Minibinder variants against a bacterial DUF3368 protein

The target is a bacterial protein containing a DUF3368 domain. Its sequence is: MIAVSNTSPLNYLILIGDAHLLEKLYERVMIPQAVLTELQAEGAPASVQEWMANLPGWIEVREVPDPDPTLALDRGEQEAITLAQKVKAGVILLDERRGREAARSRGLMVVGTLGILEAAAEQGLIDLKASLARLQQTTFRAPAILLEEILERHARRKQE

The site is largely helical. An arginine-rich helix lies on one side, a loop of small and hydrophobic residues runs through the middle, and the C-terminal helix presents both aliphatic and charged side chains on the other side.

The starting design is a 94-residue helical minibinder: LLEQAALEMFAYLFDDEESDESYEERFAKLARFADLLEELVPERGEAVRAIVERYESGGDEESYLAAIRGIFKLAYDHPEDVRAFYEAAERLRQ

This is the structural model for those sequences.
């Protein structure tokens, strides 16, 4: 399936050393030009800027010249949602509440950073607890009950 | 994919730290979710409603989170209904 990523999931996966999971989980990974620009900007973490300076060949960057003007969101989110609709993405990767709600209103399947890590753990690609521990040392935020339930489900699967 | 999306949608709907809803209002929202789920899968909606009724008299965070955990467990135990959970949450997410 095609995945379109916004800034946040890619940023945090790079920060914790797990960005390669995207290539393993999805057939094609796309980001809009605005997301590339944000991740290369001086305000982005230095390690993210360095990673983006040597962009892997499996990330497809797409220009979105006419993002949907009815989306009252930042440019990166506008472009990500518009791109996901245009390419009929199987999933859009988003962490921020307003962006997530807007994408769902457009019929898009939405997954955030935690869902990516959970999917990777289900495929045996990561040590989920270790990845989550690194993520919790960043500025990443998500509903507390979501993190708790992901860990509970992981524990249940290990006993099955 | 759908399982992760459903879990996230539910968590974002019901665990909003920036919400100023009372726990009475939050339990009412869970009851609305149960109603919507019952339209799709009667047995599952009834089970969610039973969970809500079990905990709503507590009227506090601990009781509310216990209800949420119960609903998560129910969803985990019934993967055949994941689309119904997703659709019910989708209809509620106003």
């Amino acid at each position: 399936m095609i995945a379109v990523s916004n800034t946040s999931p890619l940023n945090y996966l790079i920060l914790i050393g797990d960005a390669h999971l995207l290539e393993k989980l999805y057939e094609r990974v796309m980001i809009p030009q605005a997301v590339l620009t944000e991740l290369q900007a001086e305000g982005a973490p230095a390690s993210v800027q360095e990673w983006m300076a040597n962009l892997p060949g499996w990330i497809e960057v797409r220009e979105v010249p006419d993002p949907d003007p009815t989306l009252a969101l930042d440019r990166g989110e506008q472009e990500a949602i518009t791109l996901a609709q245009k390419v009929k993405a199987g999933v859009i990767l988003l962490d921020e509440r307003r962006g997530r709600e807007a994408a769902r209103s457009r019929g898009l399947m939405v997954v955030g950073t935690l869902g990516i890590l959970e999917a990777a753990a289900e495929q045996g690609l990561i040590d989920l607890k270790a990845s989550l521990a690194r993520l919790q040392q960043t500025t990443f935020r998500a509903p507390a009950i979501l993190l708790e339930e992901i860990l509970e489900r992981h524990a249940r699967r290990k006993q099955e | 994919l759908l399982e992760q999306a459903a879990l996230e949608m539910f968590a974002y709907l019901f665990d909003d730290e920036e919400s100023d809803e009372s726990y009475e209002e939050r339990f009412a929202k869970l009851a609305r979710f149960a109603d919507l789920l019952e339209e799709l899968v009667p047995e599952r909606g009834e089970a969610v409603r039973a969970i809500v009724e079990r905990y709503e008299s507590g009227g506090d965070e601990e009781s509310y989170l216990a209800a949420i955990r119960g609903i998560f467990k129910l969803a985990y135990d019934h993967p055949e209904d994941v689309r119904a959970f997703y659709e019910a949450a989708e209809r509620l997410r106003q």

The binder's first helix runs across the site, from target M109 past V111 and L146 to R97. Its fourth helix faces the target's C-terminal helix from I145 onward, and its fifth reaches target R104 and S105. All structures and binding outcomes described here are computed predictions, not measurements. Each variant carries one mutation and is compared with the template, meaning the best design up to that point.

1. Y76E replaces a tyrosine in the binder's fourth helix that rests against target R153 and R156 and hydrogen-bonds to E160. The mutation is predicted to weaken binding. The glutamate forms salt bridges with target R156 and R157, but it also sits close to target E149. That repulsion, together with the loss of the ring's packing, probably outweighs the new ion pairs. The starting design remains the template.

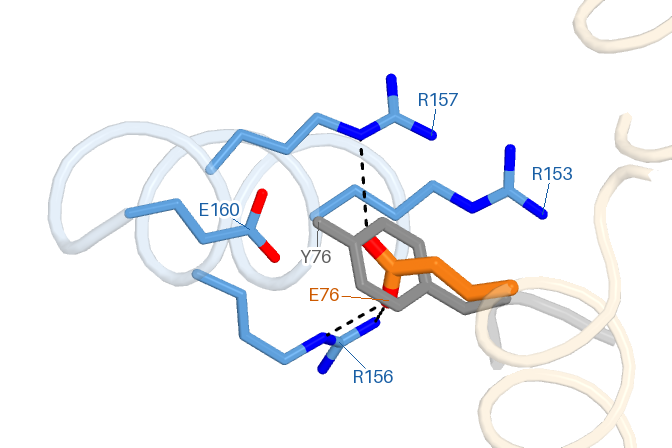
Y76E, with the old side chain in gray, the new one in orange, and target R153, R156, R157 and E160 in blue. Here and below, any dashes link polar atoms that lie close in one sampled model; the text counts only contacts that most of the models share.

2. E3S shortens a glutamate in the binder's first helix that pairs with target R153 and R157 while lying near the like-charged E122. Predicted binding weakens, and E3 stays. Serine hydrogen-bonds to target R153 but cannot form the salt bridges. This suggests that attraction to the arginines is worth more than relief from target E122.

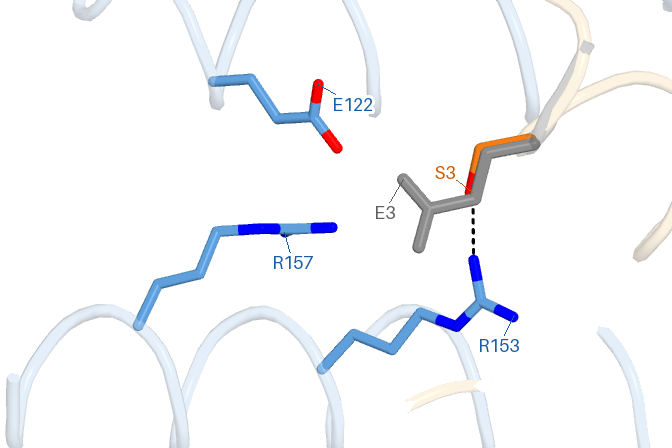
E3S beside target E122, R153 and R157.

3. E8I changes a glutamate in the middle of the binder's first helix. E8 forms a salt bridge with target R100, touches V111 and L146, and hydrogen-bonds to the backbone of G112 and G115. The mutation is predicted to weaken binding greatly and is dropped. No reliable placement of the binder emerges, so new contacts cannot be described. A likely cause is that isoleucine has neither the charge nor the hydrogen-bond acceptors of a carboxylate.

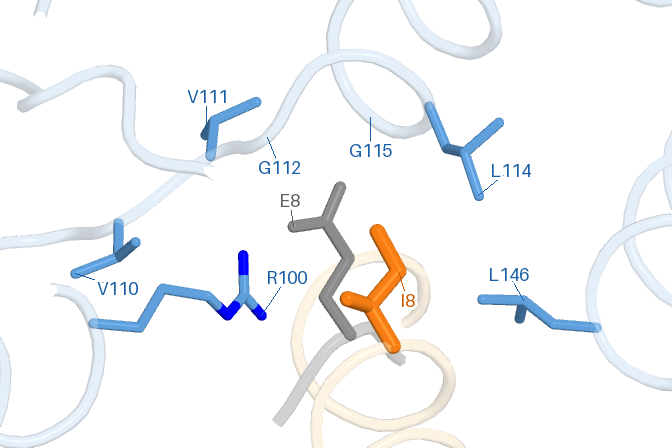
E8I with target R100, V111, G112, G115 and L146.

4. E3M puts a flexible, nonpolar side chain in place of the binder glutamate that pairs with target R153 and R157. The prediction is much weaker binding, and the template is unchanged. The modelled complex is too uncertain to assign contacts to the methionine. It may fare worse than serine because its side chain offers the arginines neither a charge nor a good hydrogen bond.

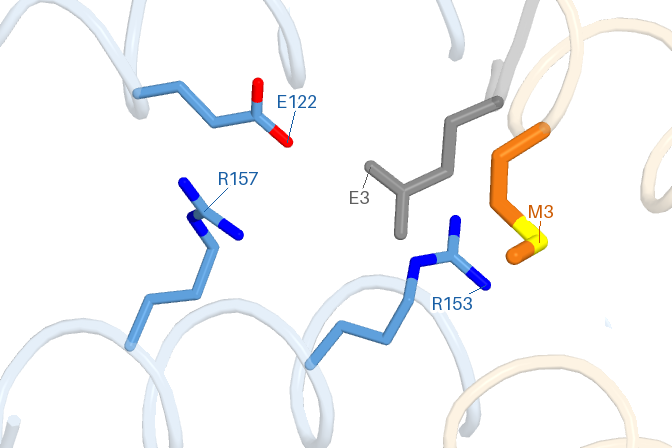
E3M with target E122, R153 and R157.

5. Y76R exchanges the binder tyrosine lying against target R153 and R156, and bonded to E160, for arginine. This is predicted to strengthen binding. R76 lies along target E149, E152, R153 and R156 and forms a salt bridge with E149, while binder D77 gains one with target R156. A positive charge appears to suit target E149, which the glutamate at this position would have repelled, even though target R156 is also near. The Y76R variant becomes the template.

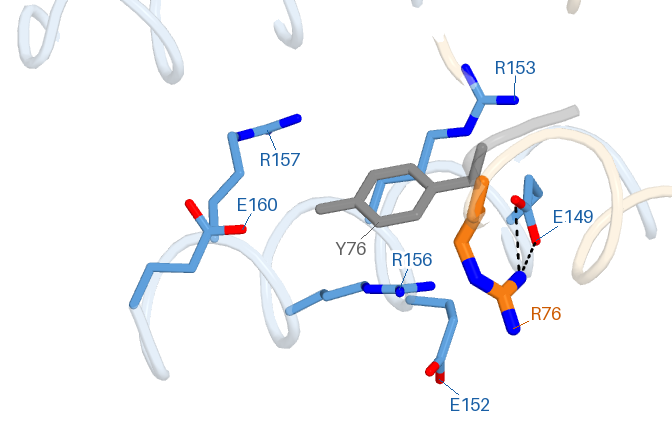
Y76R among target E149, E152, R153, R156, R157 and E160.

6. E8S places a small hydroxyl where the binder's glutamate reaches target R100 and the backbone of G112 and G115. Binding is predicted to weaken sharply, so E8 is retained. Serine only grazes target R100, and binder Q4 and A5 lose their contacts with target G115 and M109, respectively. Polarity alone seems insufficient, since serine is uncharged and probably too short to reach the backbone groups.

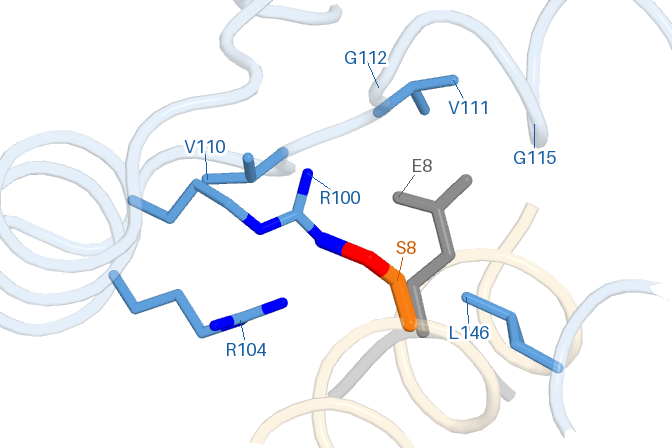
E8S near target R100, V111, G112, G115 and L146.

7. E8F substitutes an aromatic ring for the same binder glutamate, with its salt bridge to target R100 and its bonds to the glycine backbones. Much weaker binding is predicted, and the variant is set aside. The ring does contact target R100, G112, L114 and L146, but the polar bonds are gone and binder L1 leaves target M1 and V91. Filling the space apparently does not make up for the carboxylate.

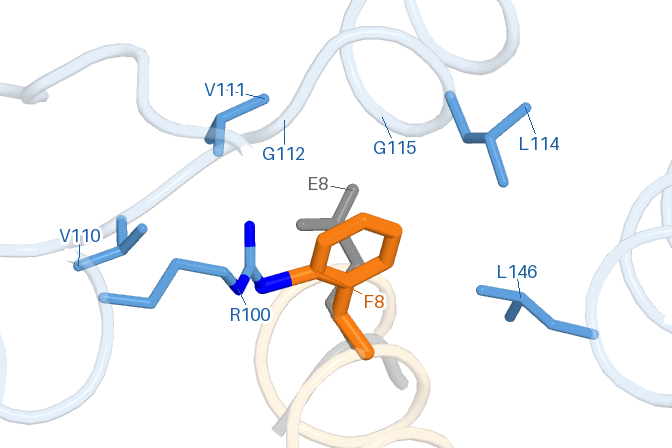
E8F with target R100, G112, L114, G115 and L146.

8. L7F enlarges a leucine in the binder's first helix that sits against target L146, E149 and R153. The mutation is predicted to weaken binding greatly, and L7 stays. Phenylalanine keeps target E149 and R153 but loses L146. Farther away, binder Y86 and E90 lose polar contacts with target R104. The rigid ring may fit poorly against the target helix and shift the binder as a whole.

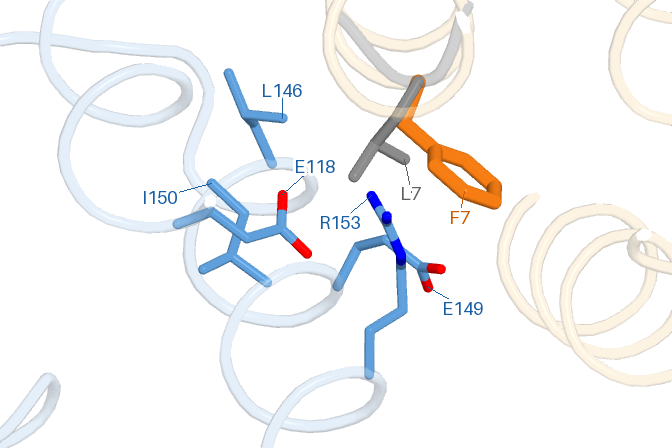
L7F beside target E118, L146, E149, I150 and R153.

9. D15L alters the end of the binder's first helix. The aspartate touches target P143 and I145, hydrogen-bonds to the backbone of A144 and I145, and bonds through its own backbone to target R97. Predicted binding strengthens. Leucine touches only target I145, but binder L7 gains target I150 and binder Q4 gains target A119, while binder Y12 loses target D95 and R100. Hydrophobic contact with the isoleucine, or a small resettling of the helix, may account for the gain. D15L joins Y76R in the template.

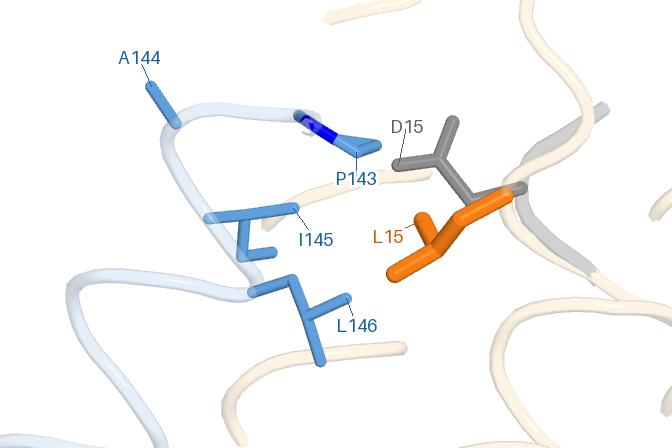
D15L next to target P143, A144, I145 and L146.

10. L2K introduces a positive charge near the binder's N-terminus, where leucine only brushes target M109. The model predicts a large weakening of binding, and L2 is kept. Lysine finds no stable partner on the target, and binder L1, Q4 and A5 lose target V91, A119 and M109, respectively. The leucine's own slight contact does not explain so large an effect. The lysine may disturb how the start of the helix is seated.

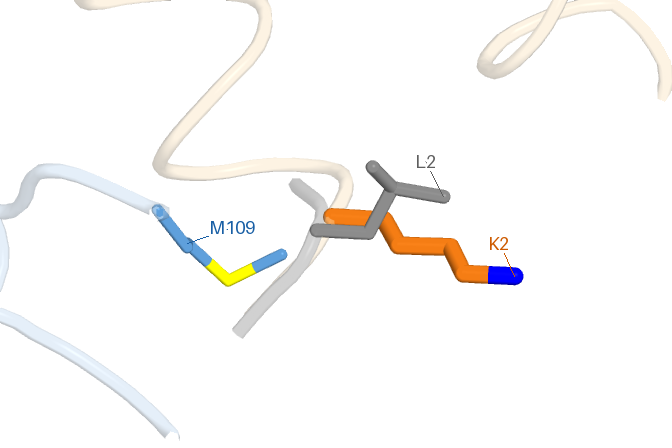
L2K with target M109.

11. Y12L changes a tyrosine in the binder's first helix. In the current template it lies against target R97 and E101, hydrogen-bonds to E101, and bonds through its backbone to R97. The mutation is predicted to weaken binding and is not carried forward. Leucine preserves the contacts with target R97 but loses those with E101. This charged patch probably prefers a side chain that can hydrogen-bond.

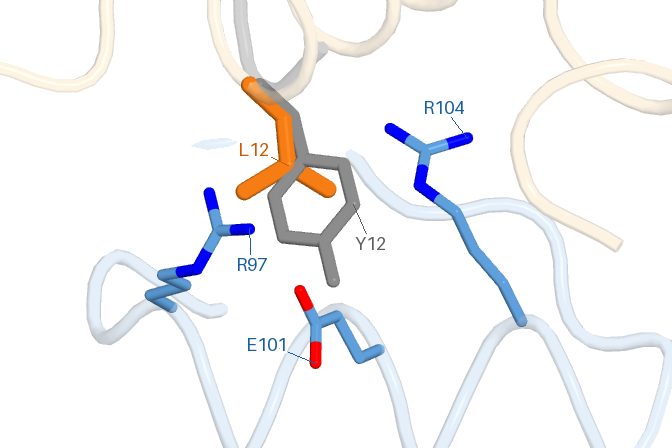
Y12L beside target R97, E101 and R104.

12. E17W puts a bulky ring in the loop after the binder's first helix, where glutamate touches target P143. Weaker binding is predicted, so E17 remains. Tryptophan touches the same proline and gains no other partner, while binder Q4 loses target A119. The contacts give no clear explanation, although the ring may simply leave extra hydrophobic surface exposed.

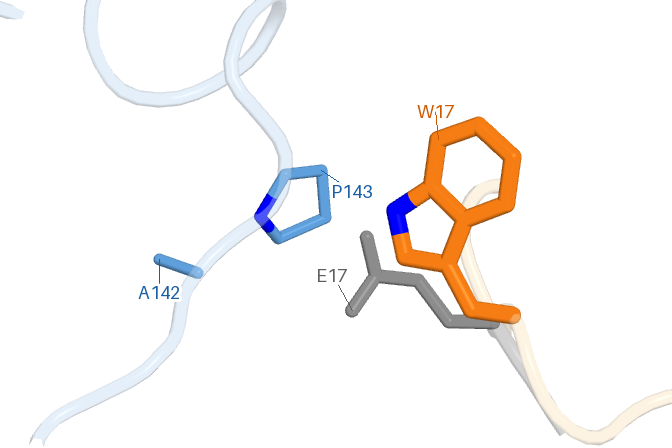
E17W near target A142 and P143.

13. E8W brings the largest side chain to the binder position where glutamate engages target R100, V111 and the backbone of G112 and G115. Predicted binding weakens greatly, and the template keeps E8. Tryptophan rests on target L114, G115 and L146 without the salt bridge or the backbone bonds, and binder L1 and Q4 lose contacts. As with isoleucine, serine and phenylalanine, the missing carboxylate is the simplest explanation.

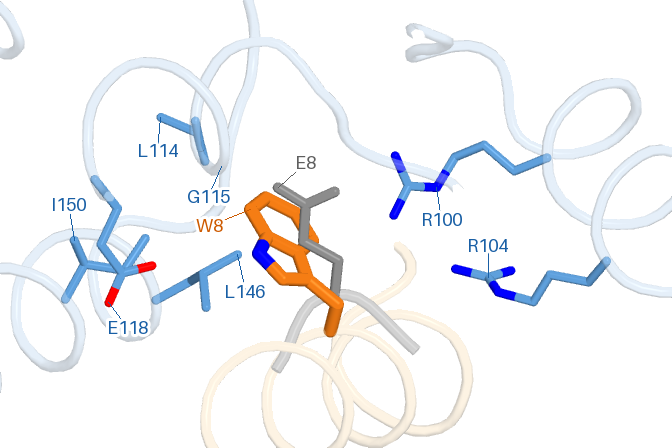
E8W among target R100, L114, G115, E118 and L146.

14. R76M keeps a long side chain but removes the charge of the binder arginine, which pairs with target E149 and lies along E152, R153 and R156. This is predicted to weaken binding, and R76 stays. Methionine still touches target E152, R153 and R156, but it loses E149 and the backbone hydrogen bond to R156. The comparison suggests that arginine contributes through its charge as well as its length.

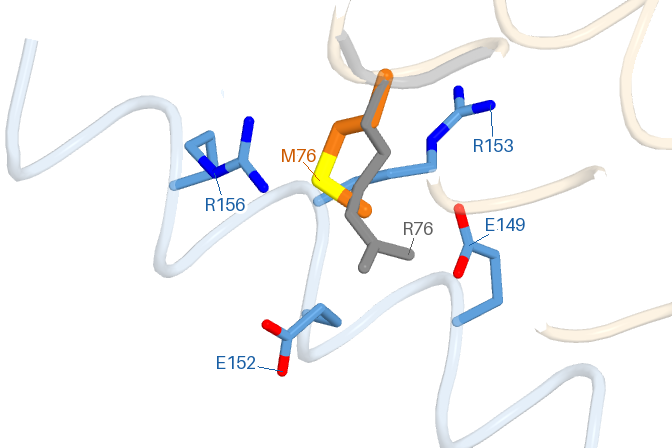
R76M with target E149, E152, R153 and R156.

15. Y12Q puts a flexible amide in place of the binder tyrosine that contacts target R97 and E101. The prediction is stronger binding. Glutamine gives up target E101 but keeps the R97 contacts, touches R100, and adds hydrogen bonds to R104 and the backbone of R97. An amide can both donate and accept hydrogen bonds, which plausibly suits this patch better than a bulky phenol or a nonpolar leucine. The template now carries Y12Q, D15L and Y76R.

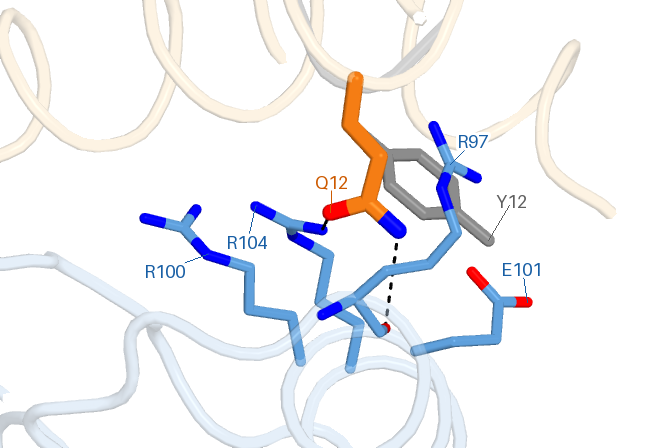
Y12Q beside target R97, R100, E101 and R104.

16. L2I swaps the binder leucine that lightly touches target M109 for its isomer. Predicted binding is essentially unchanged, and the template keeps L2. Isoleucine makes no lasting contact with the target, though binder Q4 regains target A119. Set beside L2K, this suggests that aliphatic character matters more here than direct contact.

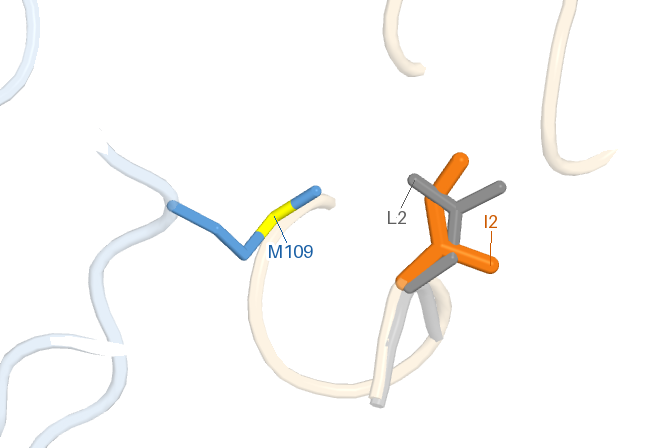
L2I with target M109.

17. M9Y places an aromatic ring where a methionine in the binder's first helix leans on target R104. Binding is predicted to stay about the same, so the mutation is not adopted. Tyrosine leans on the same arginine, while binder R93 loses its packing with target R104 and its hydrogen bond to S105. The ring seems to be accommodated without any net benefit.

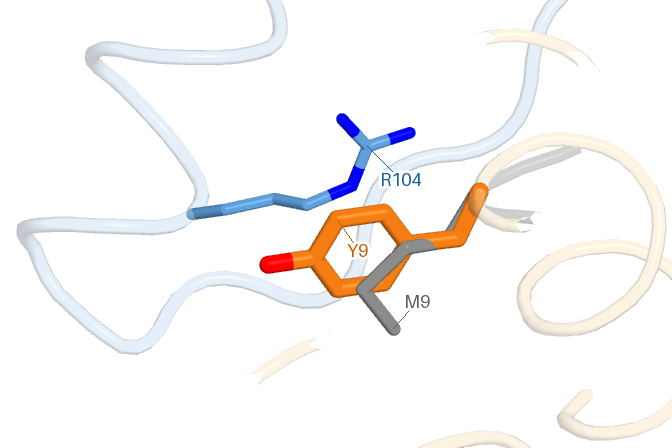
M9Y next to target R104.

18. M9L gives the same binder position, which rests on target R104, a shorter, branched side chain. No appreciable change in binding is predicted, and M9 remains. Leucine maintains the contact, although binder Q12 loses its bond to the backbone of target R97. Methionine, tyrosine and leucine perform alike, so the exact shape here probably matters little.

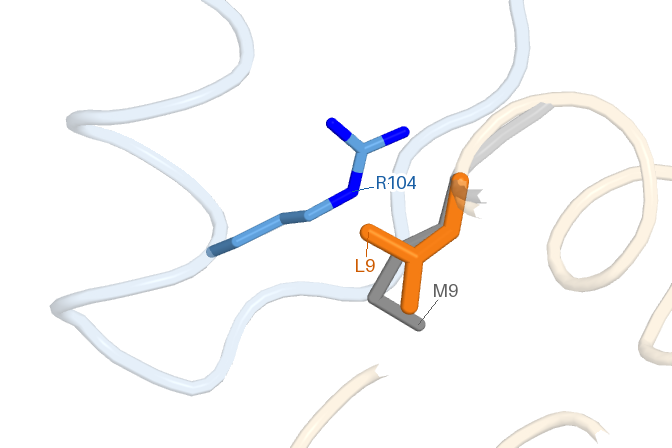
M9L next to target R104.

The best design overall is variant 15, which combines Y12Q, D15L and Y76R. It is predicted to bind much more strongly than the starting design, and its interface is modelled with confidence. Its sequence is: LLEQAALEMFAQLFLDEESDESYEERFAKLARFADLLEELVPERGEAVRAIVERYESGGDEESYLAAIRGIFKLARDHPEDVRAFYEAAERLRQ

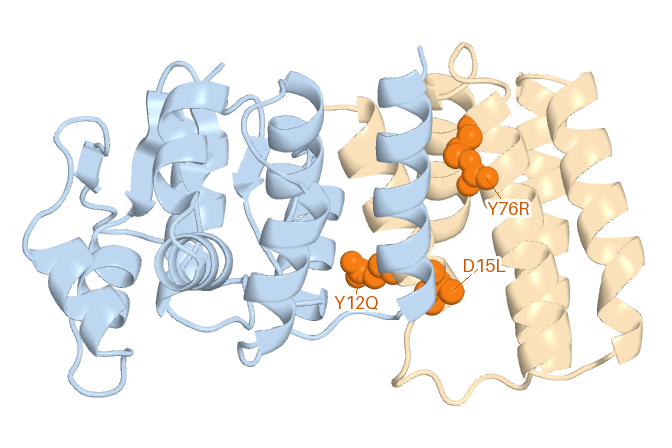
The final complex, with the target in pale blue, the binder in pale orange, and the side chains changed by Y12Q, D15L and Y76R as orange spheres.

Against this target, the predictions most consistently favor a glutamate at binder position 8, paired with target R100 and hydrogen-bonded to the backbone of G112 and G115. The small polar, branched and aromatic replacements tried are all predicted to weaken binding greatly, even those that make new packing contacts.

Along the rest of the binder's first helix, the predictions favor leucine at position 7, against target L146 and I150, and leucine over aspartate at position 15, against target I145. Position 12 does best with glutamine, which can hydrogen-bond to the target's arginine-rich helix. Position 3, near target R153, prefers glutamate to serine or methionine, although its salt bridges are absent from the final model. On the binder's fourth helix, position 76 favors a long, positive side chain that reaches target E149. Binder I68, R69 and F72 also gather around target I145, but no variant tests them.

Binder position 9 tolerates methionine, leucine or tyrosine, and position 2 accepts leucine or isoleucine. The predictions argue against lysine at 2, phenylalanine at 7, leucine at 12, tryptophan at 17, an acidic or neutral side chain in place of arginine at 76, and removal of the carboxylate at 3 or 8.